# Shaping an antibody interface against SrrA

A tyrosine on a helix of the bacterial transcriptional regulatory protein SrrA marked the site of this antibody Fv design, offering an aromatic ring right beside an aspartate. All structures and outcomes here were computed rather than measured, with each effect judged by comparing predicted interfaces.

SrrA sequence: MAPATERPTILVVDDSEQTRVMLTGYLEAQNFRVLTAVNGREGLELAQQHRPQLIVMDLVMPEKDGHEALDALAASPDTQEIPVIIISGKGSRLDQVLSYDKGAYFYLEKPFDLKLIVQRARELIPTEEV

Starting Fv: VH: QVQLVQSGAEVKKPGASVKVSCKASGYTFTGHAMHWVRQAPGQGLEWMGYIPPYNGVTKYNEKFKGKATMTSDTSASTAYMELSSLRSDDTAVYYCARLKNPRRKYFAYWGQGTTVTVSS VL: DIVMTQSPSTLSASVGDRVTITCKASQSISNKLAWYQQKPGKAPKLLISDASTLQSGVPSRFSGSGSGTEFTLTISSLQPDDFATYFCQQYLRYPFTFGQGTKLEIK

Folding the sequences together gives this model.
Amino acid sequence: MAPATERPTILVVDDSEQTRVMLTGYLEAQNFRVLTAVNGREGLELAQQHRPQLIVMDLVMPEKDGHEALDALAASPDTQEIPVIIISGKGSRLDQVLSYDKGAYFYLEKPFDLKLIVQRARELIPTEEV
Amino acid sequence: QVQLVQSGAEVKKPGASVKVSCKASGYTFTGHAMHWVRQAPGQGLEWMGYIPPYNGVTKYNEKFKGKATMTSDTSASTAYMELSSLRSDDTAVYYCARLKNPRRKYFAYWGQGTTVTVSS
Amino acid sequence: DIVMTQSPSTLSASVGDRVTITCKASQSISNKLAWYQQKPGKAPKLLISDASTLQSGVPSRFSGSGSGTEFTLTISSLQPDDFATYFCQQYLRYPFTFGQGTKLEIK
């Protein structure tokens, strides 16, 4: 059995420093532990290493975009169970459908309400095991 | 635990429409897309599409575009599938189903099925 | 679309027999294959995911194997409860597609 509950860890993957700082500040104030990554490759490494309870990930990034990252997360037993929220400045139906096809739980168009991120995180992150 | 309970059997005439419901319980409804699968009498299974309840951005199998319309009501934790312009070859059992999770794309949870019969 | 072909279409067997059902994909699906059992008037029940991973609560006499384009479901010692129709399903990509089914009947 796990010890007393630690703060759930959220991994934020976004190439915008402004977005990473904003999400980190808000989510930490809501009692989450936050890790950040600047691209999909770093995001995959941190997900593998730290096994966060949730990934919030930008779709459009250099080096490895959000769709490529979703495919890679699905390919590993260590990360395939981690829920993913996609955030994006692109709102096309095609991008949303492709994200769901690749296993995203939610797709949120920028700009998004930070309260909605927390609401979705609390819906997706398991509570204490009974 | 996870339960999917569908509306009862329907008998319809050609040209009519029918709306099948699927009430979900035992999980966070907005966190999982609802899928629909049909099984014609004595036939195999055909995937029809899915709807994510939180925003309704639906994907249809091309074979069912224009035939099926998928909707949901988050406040009632219920998904719907409407079949329009019914023909006799729409006679089938229609299942709602949910993947294990969005990352494990096999159907771990099924409704009991709704028989739709289309006859003159 | 990825076409899934099962064989045989119908299989007659006796309690205690070892039976094997084959599913072939029209192109490689890696291990993205599930097996389902369906009894008359009931919804399908998931037996196996990822070609070989047995689901919780499924008896150990069921096993799956294969990768790429050819897959098998094996029941090592058939029980009365096992007479049903079995379907394979690929989930490598949409649209998800199913085999036509194999009806396992009592001999």

Numbering runs sequentially along each chain. In the starting design, the first lead, VH CDR-H2 gathered around SrrA Tyr100, while VH Tyr50, Lys59 and Lys105 and VL Tyr94 met SrrA Asp101. VH CDR-H3 reached the target loops carrying Glu81 and Gly103.

## VH Asn101→Asp

Replacing VH Asn101 with aspartate was predicted to weaken binding. The asparagine had hydrogen-bonded to SrrA Glu81, whereas the aspartate only grazed SrrA Tyr105. An amide can donate a hydrogen bond to glutamate; a charged carboxylate cannot, and was probably repelled.

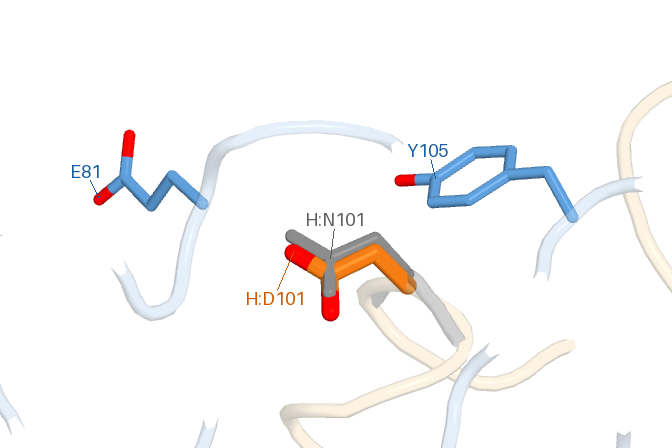
VH Asn101→Asp near SrrA Glu81 and Tyr105, with the old side chain gray, the new one orange and target residues blue. Each close-up shows one of several predicted models, with close polar atoms joined by dashes; only those that persist from model to model count as bonds in the text.

## VH Val57→Ile

The VH Val57→Ile substitution was predicted to be neutral, so valine stayed. Both side chains rested against SrrA Arg93 and Gln96, and the extra carbon apparently added little.

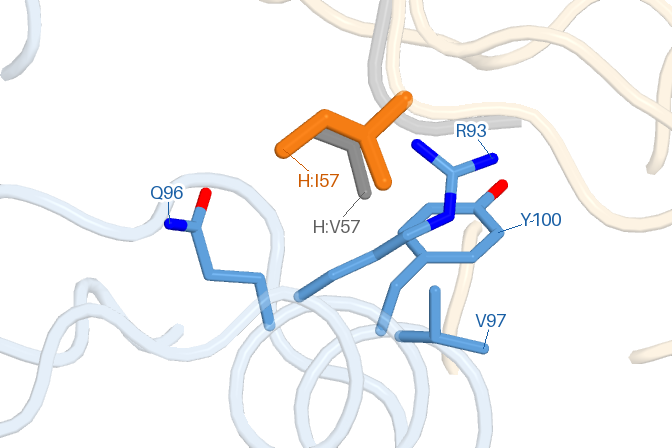
VH Val57→Ile beside SrrA Arg93, Gln96, Val97 and Tyr100.

## VH Pro102→Leu

With leucine in place of VH Pro102, predicted affinity decreased sharply. Proline had nestled against SrrA Gly103 and Tyr105, but the variant could not be placed reliably on the target. Proline is compact and restrains the backbone, and either property may have helped CDR-H3 fit.

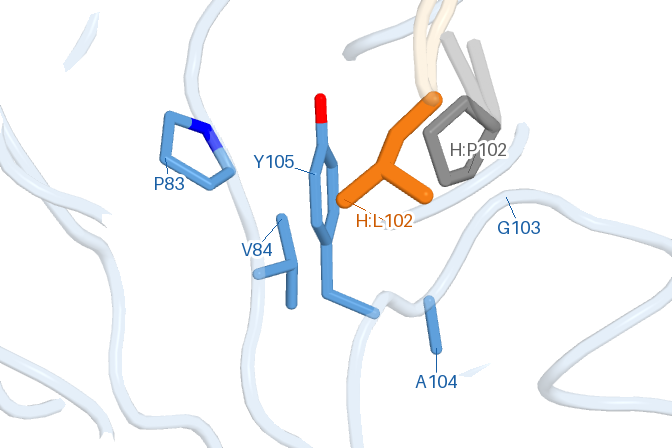
VH Pro102→Leu laid onto the earlier design's pose, near SrrA Gly103, Ala104 and Tyr105.

## VH Pro102→Arg

Arginine at VH position 102 also came out far behind in the prediction. No dependable binding arrangement emerged to compare with proline's. A long, charged side chain was plausibly a poor match for the close approach to SrrA Gly103.

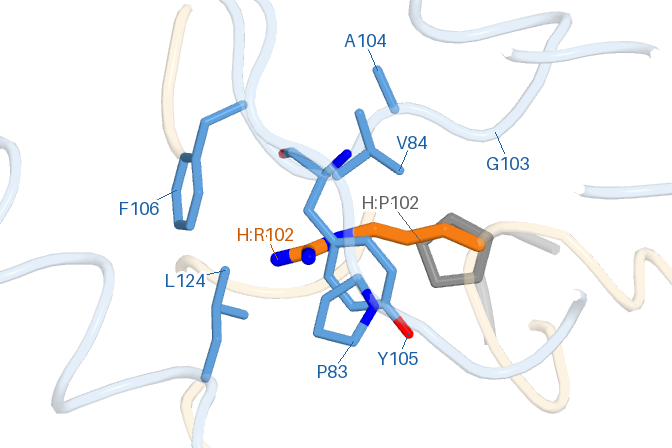
VH Pro102→Arg superimposed on the earlier design's pose, with SrrA Gly103, Tyr105, Phe106 and Leu124.

## VH Pro102→Trp

The VH Pro102→Trp substitution was predicted to be strongly deleterious. Again the position of the Fv was uncertain. Aliphatic, charged and aromatic replacements had fared alike, suggesting that proline's size or rigidity mattered, and the current lead kept it.

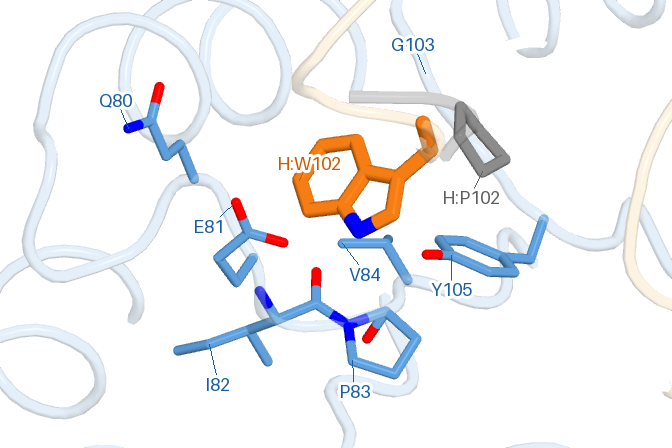
VH Pro102→Trp overlaid on the earlier design's pose, near SrrA Glu81, Pro83, Gly103 and Tyr105.

## VH Asn55→Ile

The modelled interaction became much weaker when VH Asn55 was changed to isoleucine. Hydrogen bonds to SrrA Gln96 and Tyr100 gave way to simple packing against that tyrosine. The target's Tyr100 also lost its contacts with VH Tyr50 and Tyr54, so the branched, nonpolar side chain may have unsettled its neighbours as well.

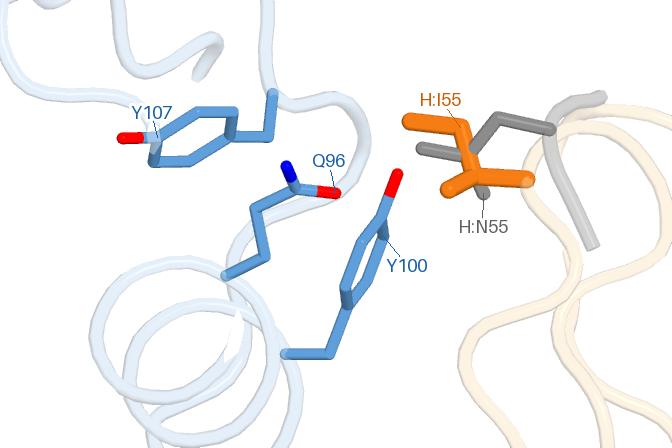
VH Asn55→Ile with SrrA Gln96, Tyr100 and Tyr107.

## VH Pro53→Thr

Threonine in place of VH Pro53 was predicted to be beneficial, and this variant became the current lead. Neither residue touched the target consistently, although VH Arg103, in another loop, gained packing against SrrA Tyr105. Removing proline may have let CDR-H2 relax, but the contacts did not clearly explain the gain.

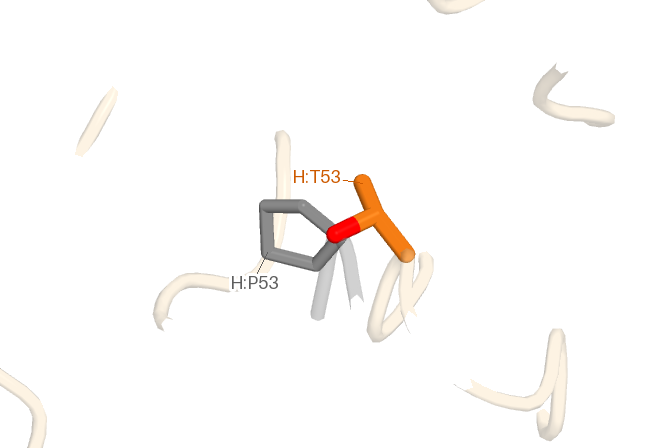
VH Pro53→Thr, with no target residue close enough to be drawn.

## VH Gly56→Arg

The VH Gly56→Arg variant came out behind the current lead in the prediction. Neither residue made a lasting contact with SrrA, leaving no direct explanation. Glycine permits backbone angles that other residues resist, which this turn may have needed.

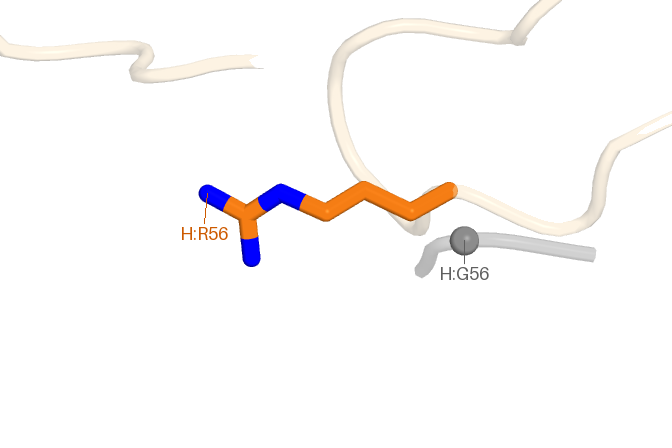
VH Gly56→Arg, with no SrrA residue near enough to show.

## VH Tyr50→Trp

Exchanging VH Tyr50 for tryptophan was predicted to weaken binding greatly. The tyrosine had lain against SrrA Tyr100 while hydrogen-bonding to the target's Asp101 and Val97 backbone. The variant yielded no trustworthy placement. Tryptophan is bulkier and lacks the hydroxyl, so it probably could not reproduce this combination.

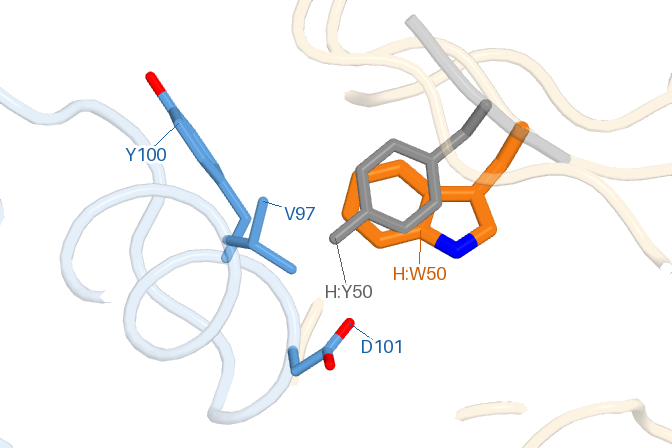
VH Tyr50→Trp beside SrrA Val97, Tyr100 and Asp101.

## VH Pro52→Leu

Predicted affinity increased with VH Pro52→Leu, which joined VH Thr53 in the current lead. Like proline, leucine pressed against SrrA Tyr100, but that ring's other partners changed. It gained packing with VH Ala33 and Pro102 and a hydrogen bond with VH His35, while losing its contacts with VH Tyr54 and its hydrogen bond to VH Asn55. Leucine seems to have helped seat the target tyrosine among the three VH loops.

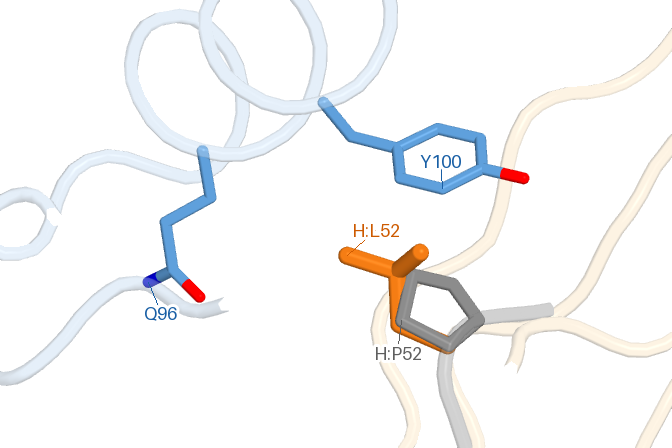
VH Pro52→Leu with SrrA Gln96 and Tyr100.

## VH Tyr54→Leu

The VH Tyr54→Leu substitution was predicted to be deleterious and was dropped. Tyrosine had packed against SrrA Phe106 and hydrogen-bonded to the backbone of SrrA Tyr107; leucine merely brushed the target's Tyr107 and Arg120. New packing between VH Val57 and SrrA Arg93 apparently could not offset the missing ring and hydroxyl.

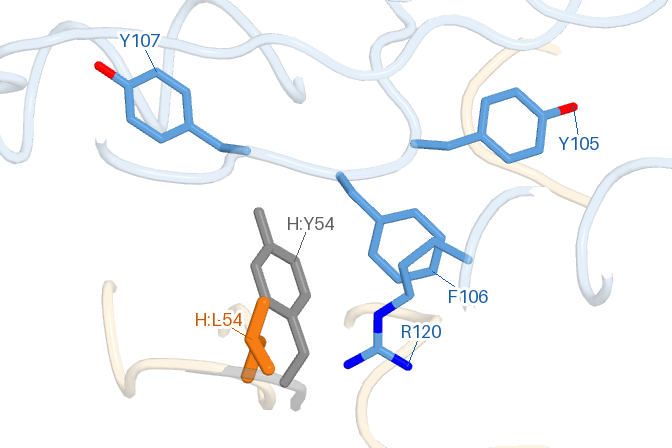
VH Tyr54→Leu near SrrA Tyr105, Phe106, Tyr107 and Arg120.

## VH Gly31→Val

Changing VH Gly31 to valine made the modelled interaction stronger, and the substitution was added to the current lead. Glycine had scarcely reached SrrA Phe106, whereas valine settled against the target's Tyr105, Phe106 and Glu123. Elsewhere, VH Arg103 gained packing with SrrA Ala74 but lost its hydrogen bond to the SrrA Gly103 backbone. The hydrogen bond between VH Thr30 and SrrA Arg120 also disappeared, as did packing between VH Asn101 and SrrA Tyr105. Filling the space beside the aromatic rings probably outweighed these losses.

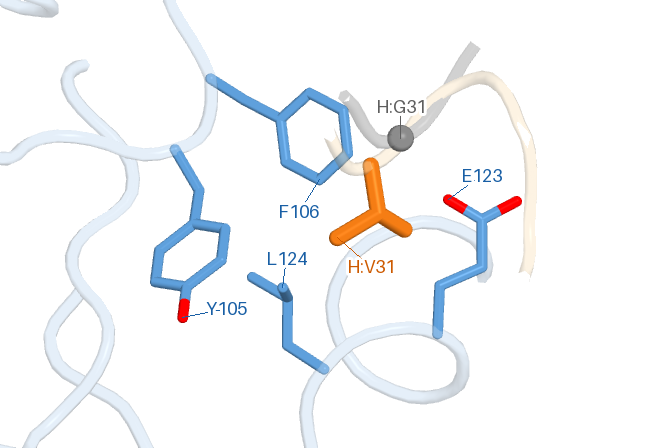
VH Gly31→Val among SrrA Tyr105, Phe106, Glu123 and Leu124.

## VH Val57→Ile, revisited

In the new background, VH Val57→Ile again left predicted affinity essentially unchanged and was not kept. Valine now leaned on SrrA Gln96 alone, while isoleucine also reached SrrA Arg93. Touching a flexible arginine side chain may have been worth little.

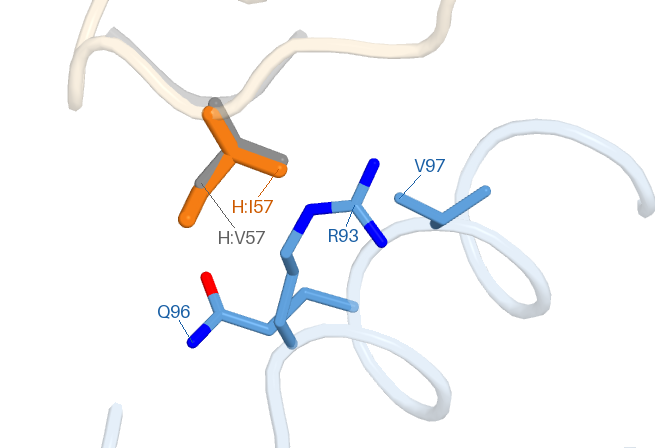
VH Val57→Ile with SrrA Arg93, Gln96 and Val97.

## VH Arg103→Ala

Trimming VH Arg103 to alanine was predicted to be neutral, and the current lead stood. Arginine had packed against SrrA Ala74 and Gly103 and hydrogen-bonded to the target backbone at Gln80 and Ile82. Alanine only skimmed SrrA Gln80 and Gly103. Its neighbours may have compensated: VH Asn101 regained a hydrogen bond to SrrA Glu81 and packing with SrrA Tyr105, and VH Arg104 came to rest against SrrA Gln80.

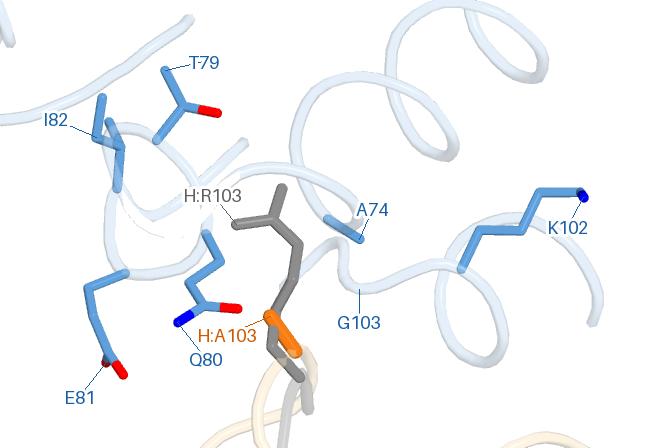
VH Arg103→Ala near SrrA Ala74, Gln80, Glu81, Ile82 and Gly103.

## VH Gly31→Val, Pro52→Leu and Pro53→Thr together

The best design carried these three substitutions. It came out far ahead of the starting Fv in the prediction, with a confidently modelled interface.

Final Fv: VH: QVQLVQSGAEVKKPGASVKVSCKASGYTFTVHAMHWVRQAPGQGLEWMGYILTYNGVTKYNEKFKGKATMTSDTSASTAYMELSSLRSDDTAVYYCARLKNPRRKYFAYWGQGTTVTVSS VL: DIVMTQSPSTLSASVGDRVTITCKASQSISNKLAWYQQKPGKAPKLLISDASTLQSGVPSRFSGSGSGTEFTLTISSLQPDDFATYFCQQYLRYPFTFGQGTKLEIK

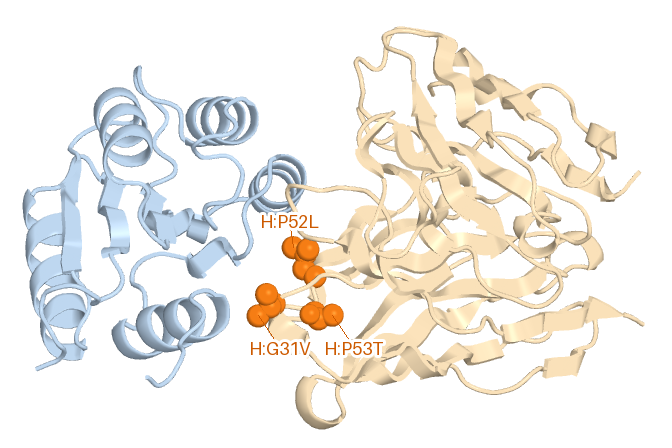
The final complex, with SrrA pale blue, the Fv pale orange and side chains that differ from the start as orange spheres.

## What SrrA asks of a binder

The predictions favored enclosing SrrA Tyr100, with leucine at VH position 52 alongside VH Ala33, His35, Tyr50 and Pro102. Beside SrrA Phe106, they favored a small hydrophobic side chain at VH position 31 and a tyrosine at VH position 54 able to reach the target backbone. Threonine was preferred to proline at VH position 53, probably through an indirect effect. Salt bridges joined VH Lys59 to SrrA Asp101 and VH Arg104 to SrrA Glu81, although no variant tested them.

The predictions argued against larger residues in place of VH Pro102, tryptophan for VH Tyr50, isoleucine for the hydrogen-bonding VH Asn55, leucine for VH Tyr54, arginine for VH Gly56, and a negative charge at VH position 101. They tolerated both VH Val57→Ile and VH Arg103→Ala, so gaining or losing contacts did not by itself change predicted affinity.